Changing a nanobody against a BrnT family toxin

The surface covered on this target, a BrnT family toxin from an Acidobacteriota bacterium, combines aromatic and aliphatic side chains on several strands with neighbouring loops, helical residues and a few acidic groups. All structures and binding changes here are computed predictions, not experimental observations.

Target sequence: MFRWDESKREKVIAEHGVDFAGIEDVFDDPFGVYYDDFNHSGEEMRYAVIGKTARYGLVILIFSAQGEEIRFITARRAEKWMVKKYERQRKRY

Starting nanobody: EVQLVESGGGLVQAGGSLRLSCAASGSVRMIYTSRWYRQAPGKQRELVASINGSGSTYYVDSVKGRFTISRDNAENTLYLQMNSLKPEDTAVYYCWDLSAMLSGGDYWGQGTQVTVSS

Residues are numbered sequentially along each chain, not by an antibody scheme. Every change is to the binder, and each candidate is built from and compared with the best design so far.

The first candidate combines Arg35Tyr in CDR1 with Gly104Thr in CDR3. Arg35 hydrogen-bonds to the target's backbone at Asp29 and Gly32, while Gly104 grazes target Tyr47. The result is a predicted loss, with no reliable binding pose. Tyrosine probably cannot reproduce arginine's multiple hydrogen bonds, though either change could be responsible.

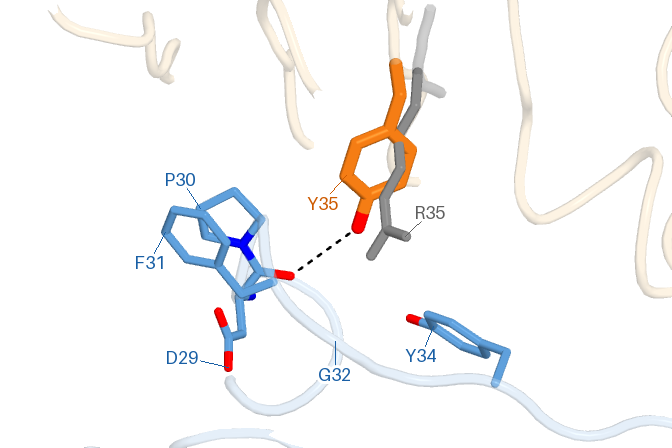
Arg35Tyr near target Asp29, Pro30 and Gly32, with the old side chain gray, the new one orange and target residues blue. The close-ups each come from a single predicted structure, whose polar contacts are dashed; the description keeps to bonds found in a majority of the models.

Next come Ser50Leu and Asn52Lys in CDR2, with Trp96Tyr in CDR3. The original residues rest against target Pro30, Asp28 and Tyr34, respectively. This is also a predicted loss. The placement becomes uncertain, and the three effects cannot be separated.

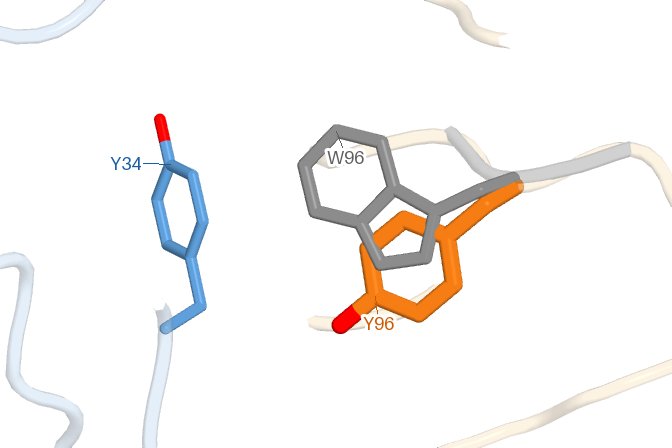
Trp96Tyr beside target Tyr34, overlaid on the earlier pose.

Tyr58Gln replaces a CDR2 ring that lies against target Pro30 and Phe31. A predicted loss follows, without a dependable pose. A flexible, polar amide is probably a poor partner for these two nonpolar rings.

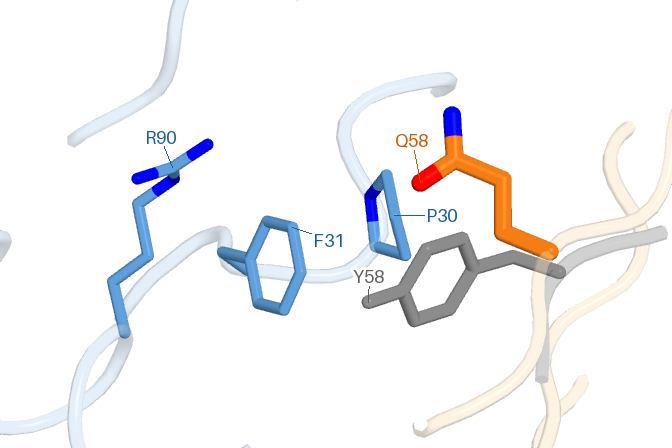
Tyr58Gln near target Pro30, Phe31 and Arg90.

Tyr58Phe removes only the hydroxyl from that same ring over target Pro30 and Phe31. It brings a large predicted gain and becomes the best design so far. Phe58 keeps both contacts, so the contacts alone do not explain the gain. The site may prefer a ring without a polar group that is costly to bury.

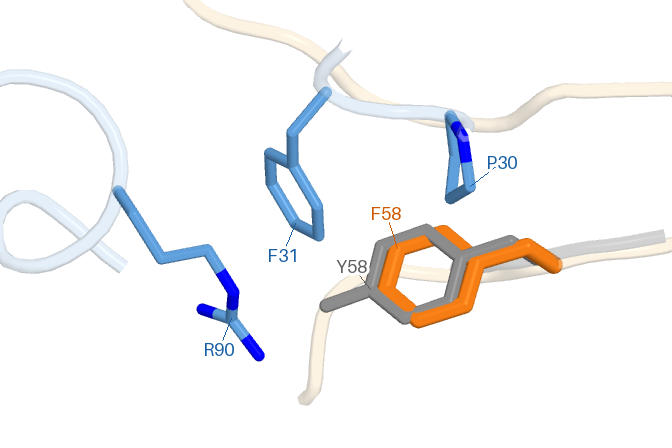
Tyr58Phe near target Pro30, Phe31 and Arg90.

In CDR3, Leu102Phe is paired with Ser103Ala. Leu102 sits among target Tyr47, Phe63, Ala65 and Ile70, whereas Ser103 has no lasting contact. The pair gives a predicted gain and is carried forward. Phe102 meets the same four residues, with a backbone hydrogen bond to target Tyr47, and Ala103 stays off the target. The ring may fill this hydrophobic patch better, but neither change is tested alone.

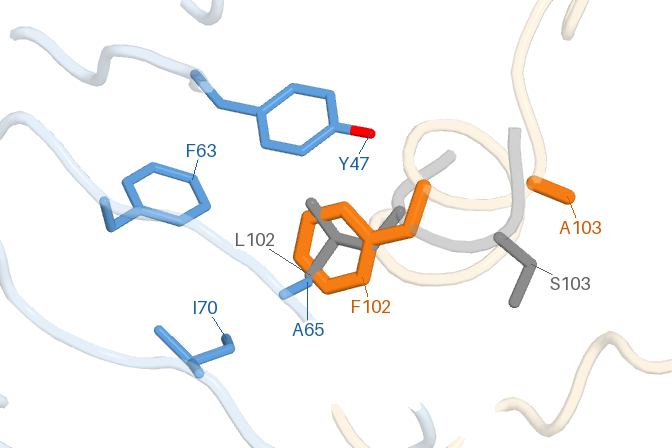
Leu102Phe and Ser103Ala with target Tyr47, Phe63, Ala65 and Ile70.

Trp96Val and Phe102Tyr alter the binder's ring against target Tyr34 and its ring in the patch around target Phe63. The predicted loss is large, and no trustworthy pose emerges. Valine offers far less surface than tryptophan, and tyrosine brings a hydroxyl into nonpolar surroundings; either might hurt.

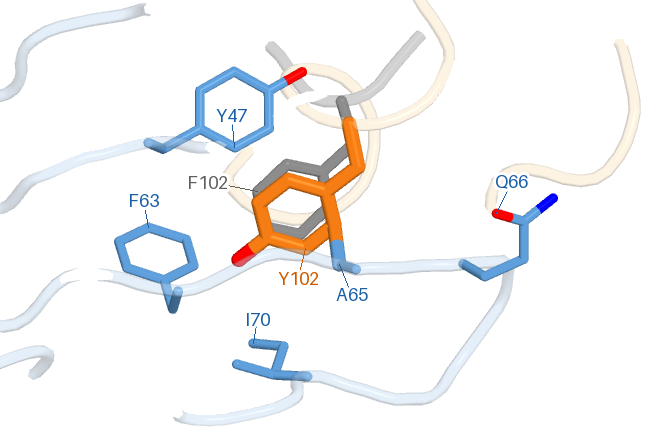
Phe102Tyr among target Tyr47, Phe63, Ala65 and Ile70.

The next candidate carries Thr33Val, Phe58Met and Met101Leu. Thr33 in CDR1 hydrogen-bonds to the backbone of target Phe27, Phe58 covers target Pro30 and Phe31, and Met101 in CDR3 touches target Tyr34 and Tyr47. Together they produce a large predicted loss and an unresolved pose. Removing both a hydroxyl and a ring may contribute.

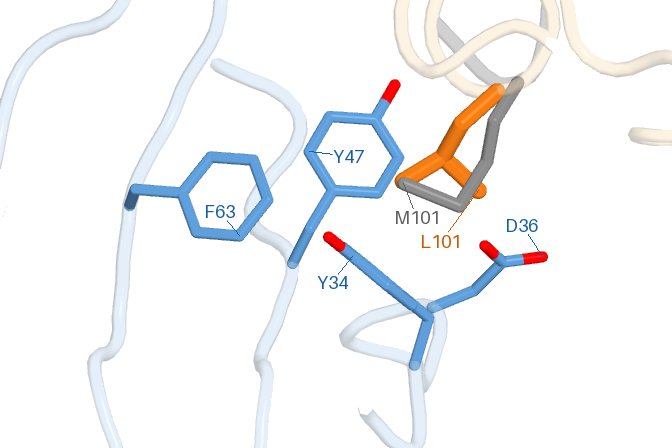
Met101Leu near target Tyr34 and Tyr47.

Tyr32Arg, Arg35Asn and Ser50Tyr come together. In CDR1, Tyr32 contacts target Phe2 and Ile70 and bonds to the backbone of target Glu68, while Arg35 bonds to the target backbone at Asp29, Pro30 and Gly32. Ser50 just brushes target Pro30. Again there is a large predicted loss, with no convincing placement. Plausible causes include a charge beside hydrophobic residues, asparagine's short reach and crowding by the new tyrosine.

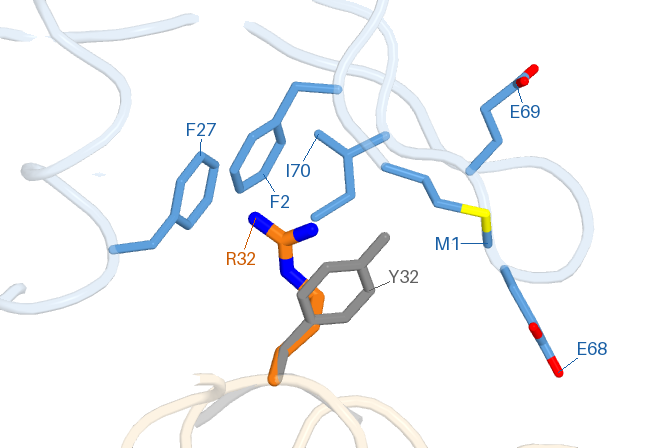
Tyr32Arg near target Phe2, Glu68 and Ile70, overlaid on the earlier pose.

Phe58Ile is combined with Leu98Phe. Phe58 lies on target Pro30 and Phe31, and Leu98 in CDR3 lies against target Phe27 and Tyr34. The candidate shows a large predicted loss and cannot be placed reliably. Both positions stay hydrophobic, which suggests that shape matters at one or both.

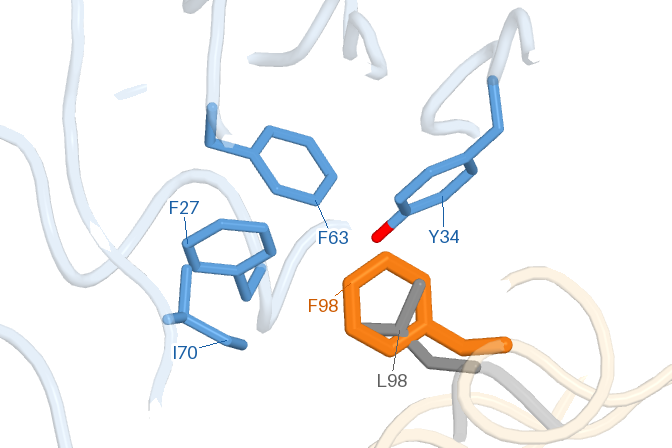
Leu98Phe near target Phe27, Tyr34, Phe63 and Ile70.

Thr33Ser and Leu98Val shrink two residues that meet target Phe27, the first through a hydrogen bond and the second through packing shared with target Tyr34. A large predicted loss results. Ser33 only skims Phe27, and Val98 retains just Tyr34. The smaller side chains appear to leave target Phe27 poorly covered.

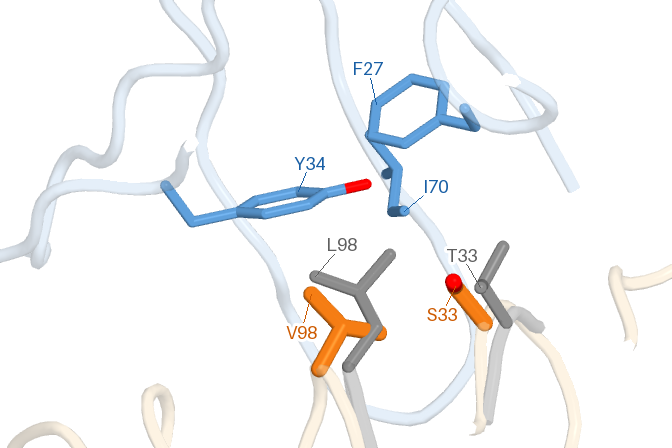
Leu98Val and Thr33Ser with target Phe27, Tyr34 and Ile70.

Asn52Leu replaces an amide that now both touches and hydrogen-bonds to target Asp28. The predicted loss is large. Leu52 still touches Asp28 but cannot bond to it, probably leaving the carboxylate short of a partner. Binder Met101 picks up target Asp36, but Arg35 loses its bond to target Asp29, and binder Leu47 loses contact with target Pro30.

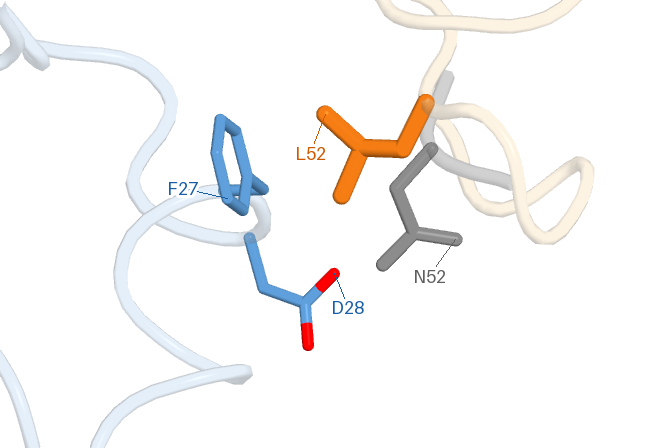
Asn52Leu beside target Phe27 and Asp28.

Leu98Phe now appears alone, enlarging the side chain against target Phe27 and Tyr34. It gives a large predicted loss. Phe98 keeps those partners and adds target Phe63 and Ile70, while Arg35 loses its bond to the backbone of target Pro30. More contact is not necessarily a better fit: the ring may nudge the binder out of position.

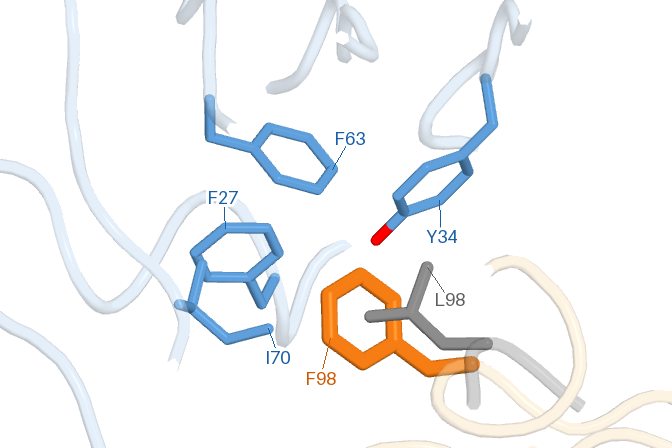
Leu98Phe among target Phe27, Tyr34, Phe63 and Ile70.

Asn52Thr puts a shorter polar residue in place of the amide bonded to target Asp28. The outcome is a predicted loss. Thr52 touches target Asp28 and Pro30 without that bond. Binder Ser54 bonds to Asp28 instead, Ser50 bonds to the Pro30 backbone, and Phe58 reaches target Tyr93. However, Thr33 and Arg35 lose their bonds to target Phe27 and Asp29, and binder Gln44 stops packing against target Arg92. The rearrangement seems to compensate only partly.

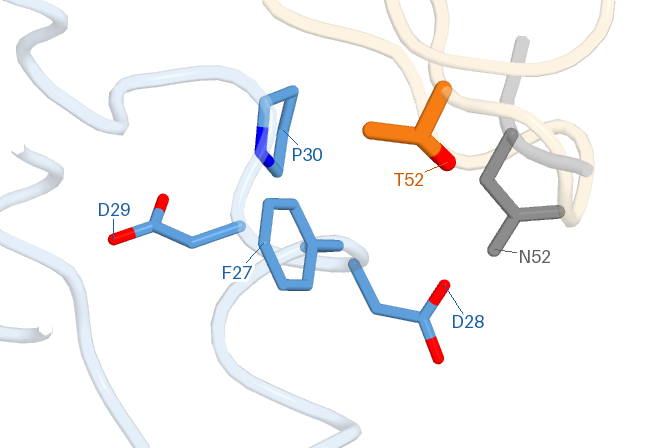
Asn52Thr near target Asp28, Asp29 and Pro30.

Ser50Met and Phe58Gln change a residue that grazes target Pro30 and the ring covering target Pro30 and Phe31. This yields a large predicted loss with no settled pose. Glutamine at 58 was already unfavorable alone, so methionine's part is unclear.

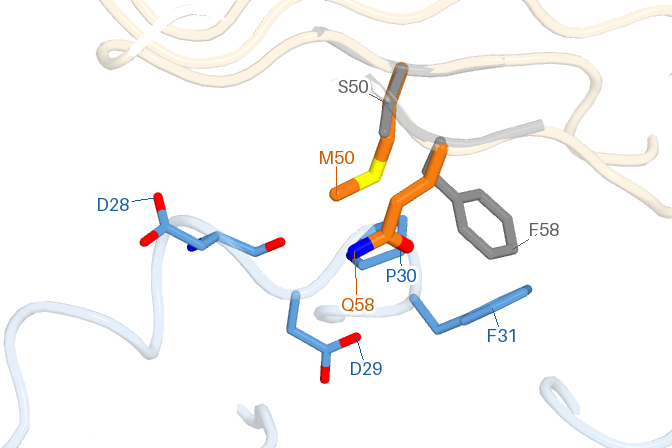
Phe58Gln and Ser50Met near target Pro30 and Phe31, overlaid on the earlier pose.

Leu98Arg introduces a charge where leucine meets target Phe27 and Tyr34. The model predicts a large loss and finds no reliable pose. A long, charged side chain probably fits this hydrophobic site poorly.

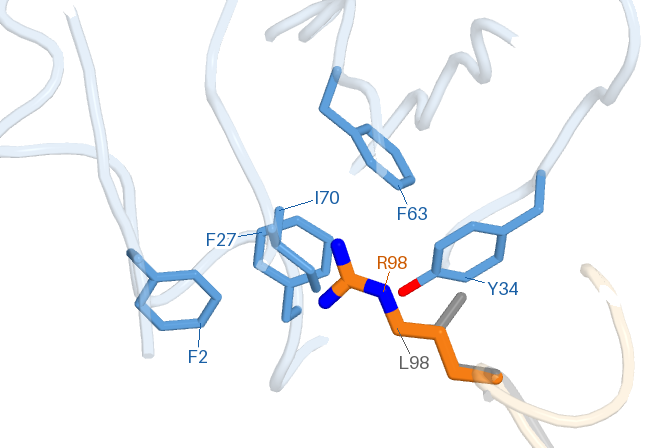
Leu98Arg near target Phe27, Tyr34 and Phe63, overlaid on the earlier pose.

Phe58Met with Leu98Phe removes the ring over target Pro30 and Phe31 and adds one beside target Phe27 and Tyr34. A large predicted loss follows, with the placement in doubt. Since Leu98Phe is costly alone, this says little about methionine at 58.

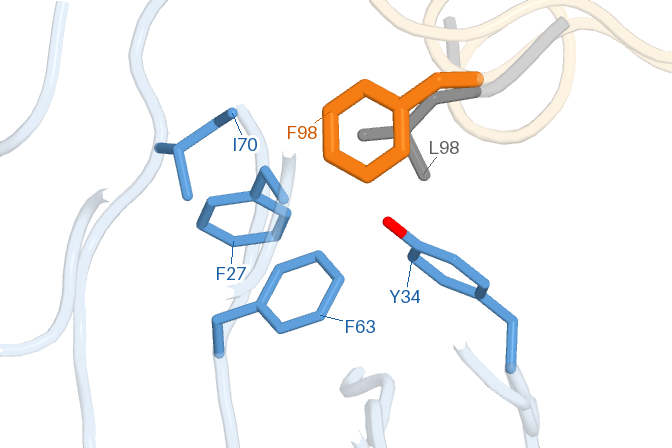
Leu98Phe with target Phe27, Tyr34, Phe63 and Ile70.

Leu98Ile keeps the size of the residue against target Phe27 and Tyr34 but moves its branch point. It too is a large predicted loss. Both contacts persist and so do not explain the result. Branching nearer the backbone may disturb the local fit or the conformation of CDR3.

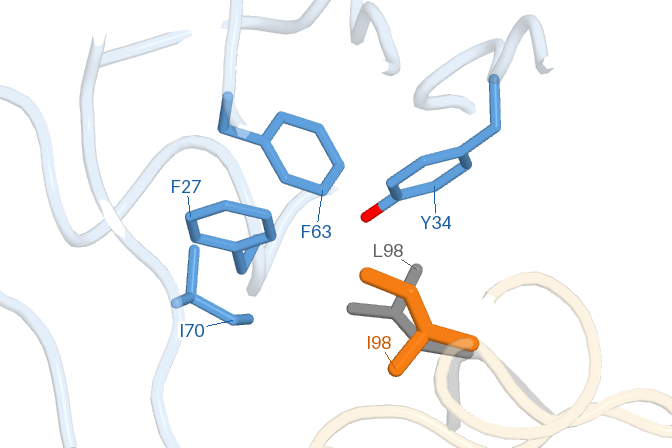
Leu98Ile near target Phe27 and Tyr34.

Arg29Lys, Ser54Asp and Phe102Met span all three CDRs. Arg29 forms a salt bridge with target Glu68, Ser54 has no persistent contact, and Phe102 occupies the patch of target Tyr47, Phe63, Ala65 and Ile70. This is a predicted gain, and all three are kept. Lys29 preserves the salt bridge, Asp54 stays off the target, and Met102 retains the patch and the backbone bond to Tyr47. Leu98 adds target Phe63, while binder Ile31 leaves target Glu68 and Thr33 loses its bond to target Phe27. Flexible methionine may let CDR3 settle better, but no single change can be credited.

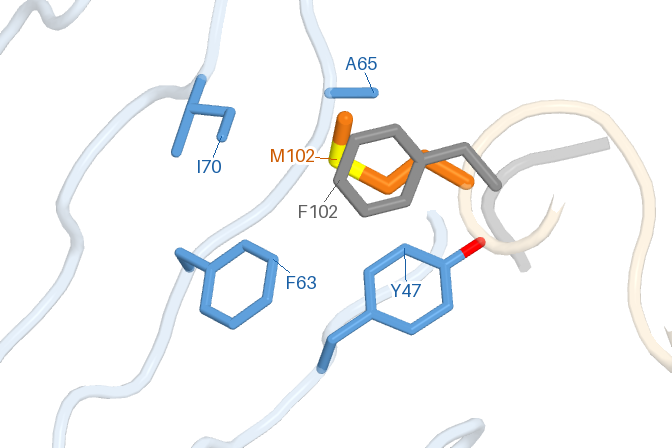
Phe102Met among target Tyr47, Phe63, Ala65 and Ile70.

Leu98Ser is paired with Met102Phe. Leu98 now touches target Phe27, Tyr34 and Phe63, and Met102 fills the adjoining patch. The predicted loss is large, leaving no credible pose. Phenylalanine at 102 was accommodated earlier, so the small, polar serine is the likelier cause.

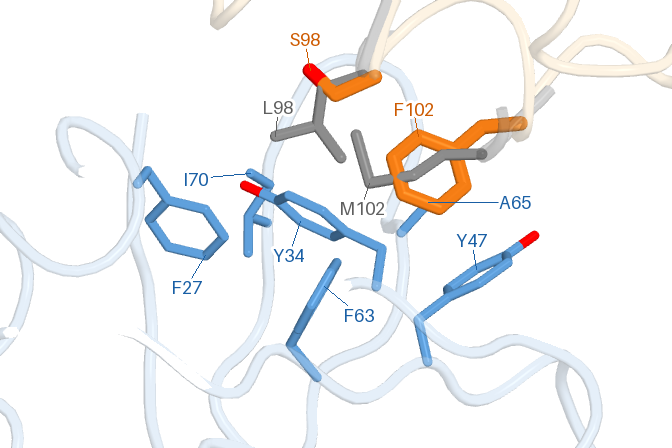
Met102Phe and Leu98Ser near target Phe27, Tyr34, Tyr47 and Phe63, overlaid on the earlier pose.

The best design overall carries Arg29Lys, Ser54Asp, Tyr58Phe, Leu102Met and Ser103Ala. It shows a large predicted gain over the start, and its interface is modelled with confidence.

Final nanobody: EVQLVESGGGLVQAGGSLRLSCAASGSVKMIYTSRWYRQAPGKQRELVASINGDGSTFYVDSVKGRFTISRDNAENTLYLQMNSLKPEDTAVYYCWDLSAMMAGGDYWGQGTQVTVSS

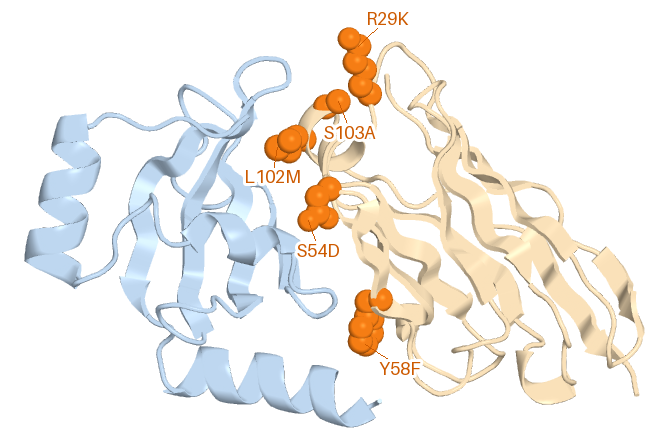
The final complex, with the target pale blue, the binder pale orange and side chains that differ from the start as orange spheres.

The predictions favor closely fitted hydrophobic side chains: phenylalanine at binder position 58 over target Pro30 and Phe31, leucine at 98 against target Phe27, Tyr34 and Phe63, and methionine or phenylalanine at 102 in the adjoining patch. Trp96 and Met101 complete the cover of target Tyr34, though neither is varied alone.

Around these, the predictions favor asparagine at 52 beside target Asp28. The best design also keeps Arg35 and Tyr32 bonded to the target backbone and a positive residue at 29 facing target Glu68. Its framework residues 44 to 47 and Val60, never varied, hold target Arg92 and Tyr93.

The changes to avoid, on these predictions, are polar groups at 58, leucine or threonine at 52, and replacement of Leu98, where even the isomer isoleucine fares much worse.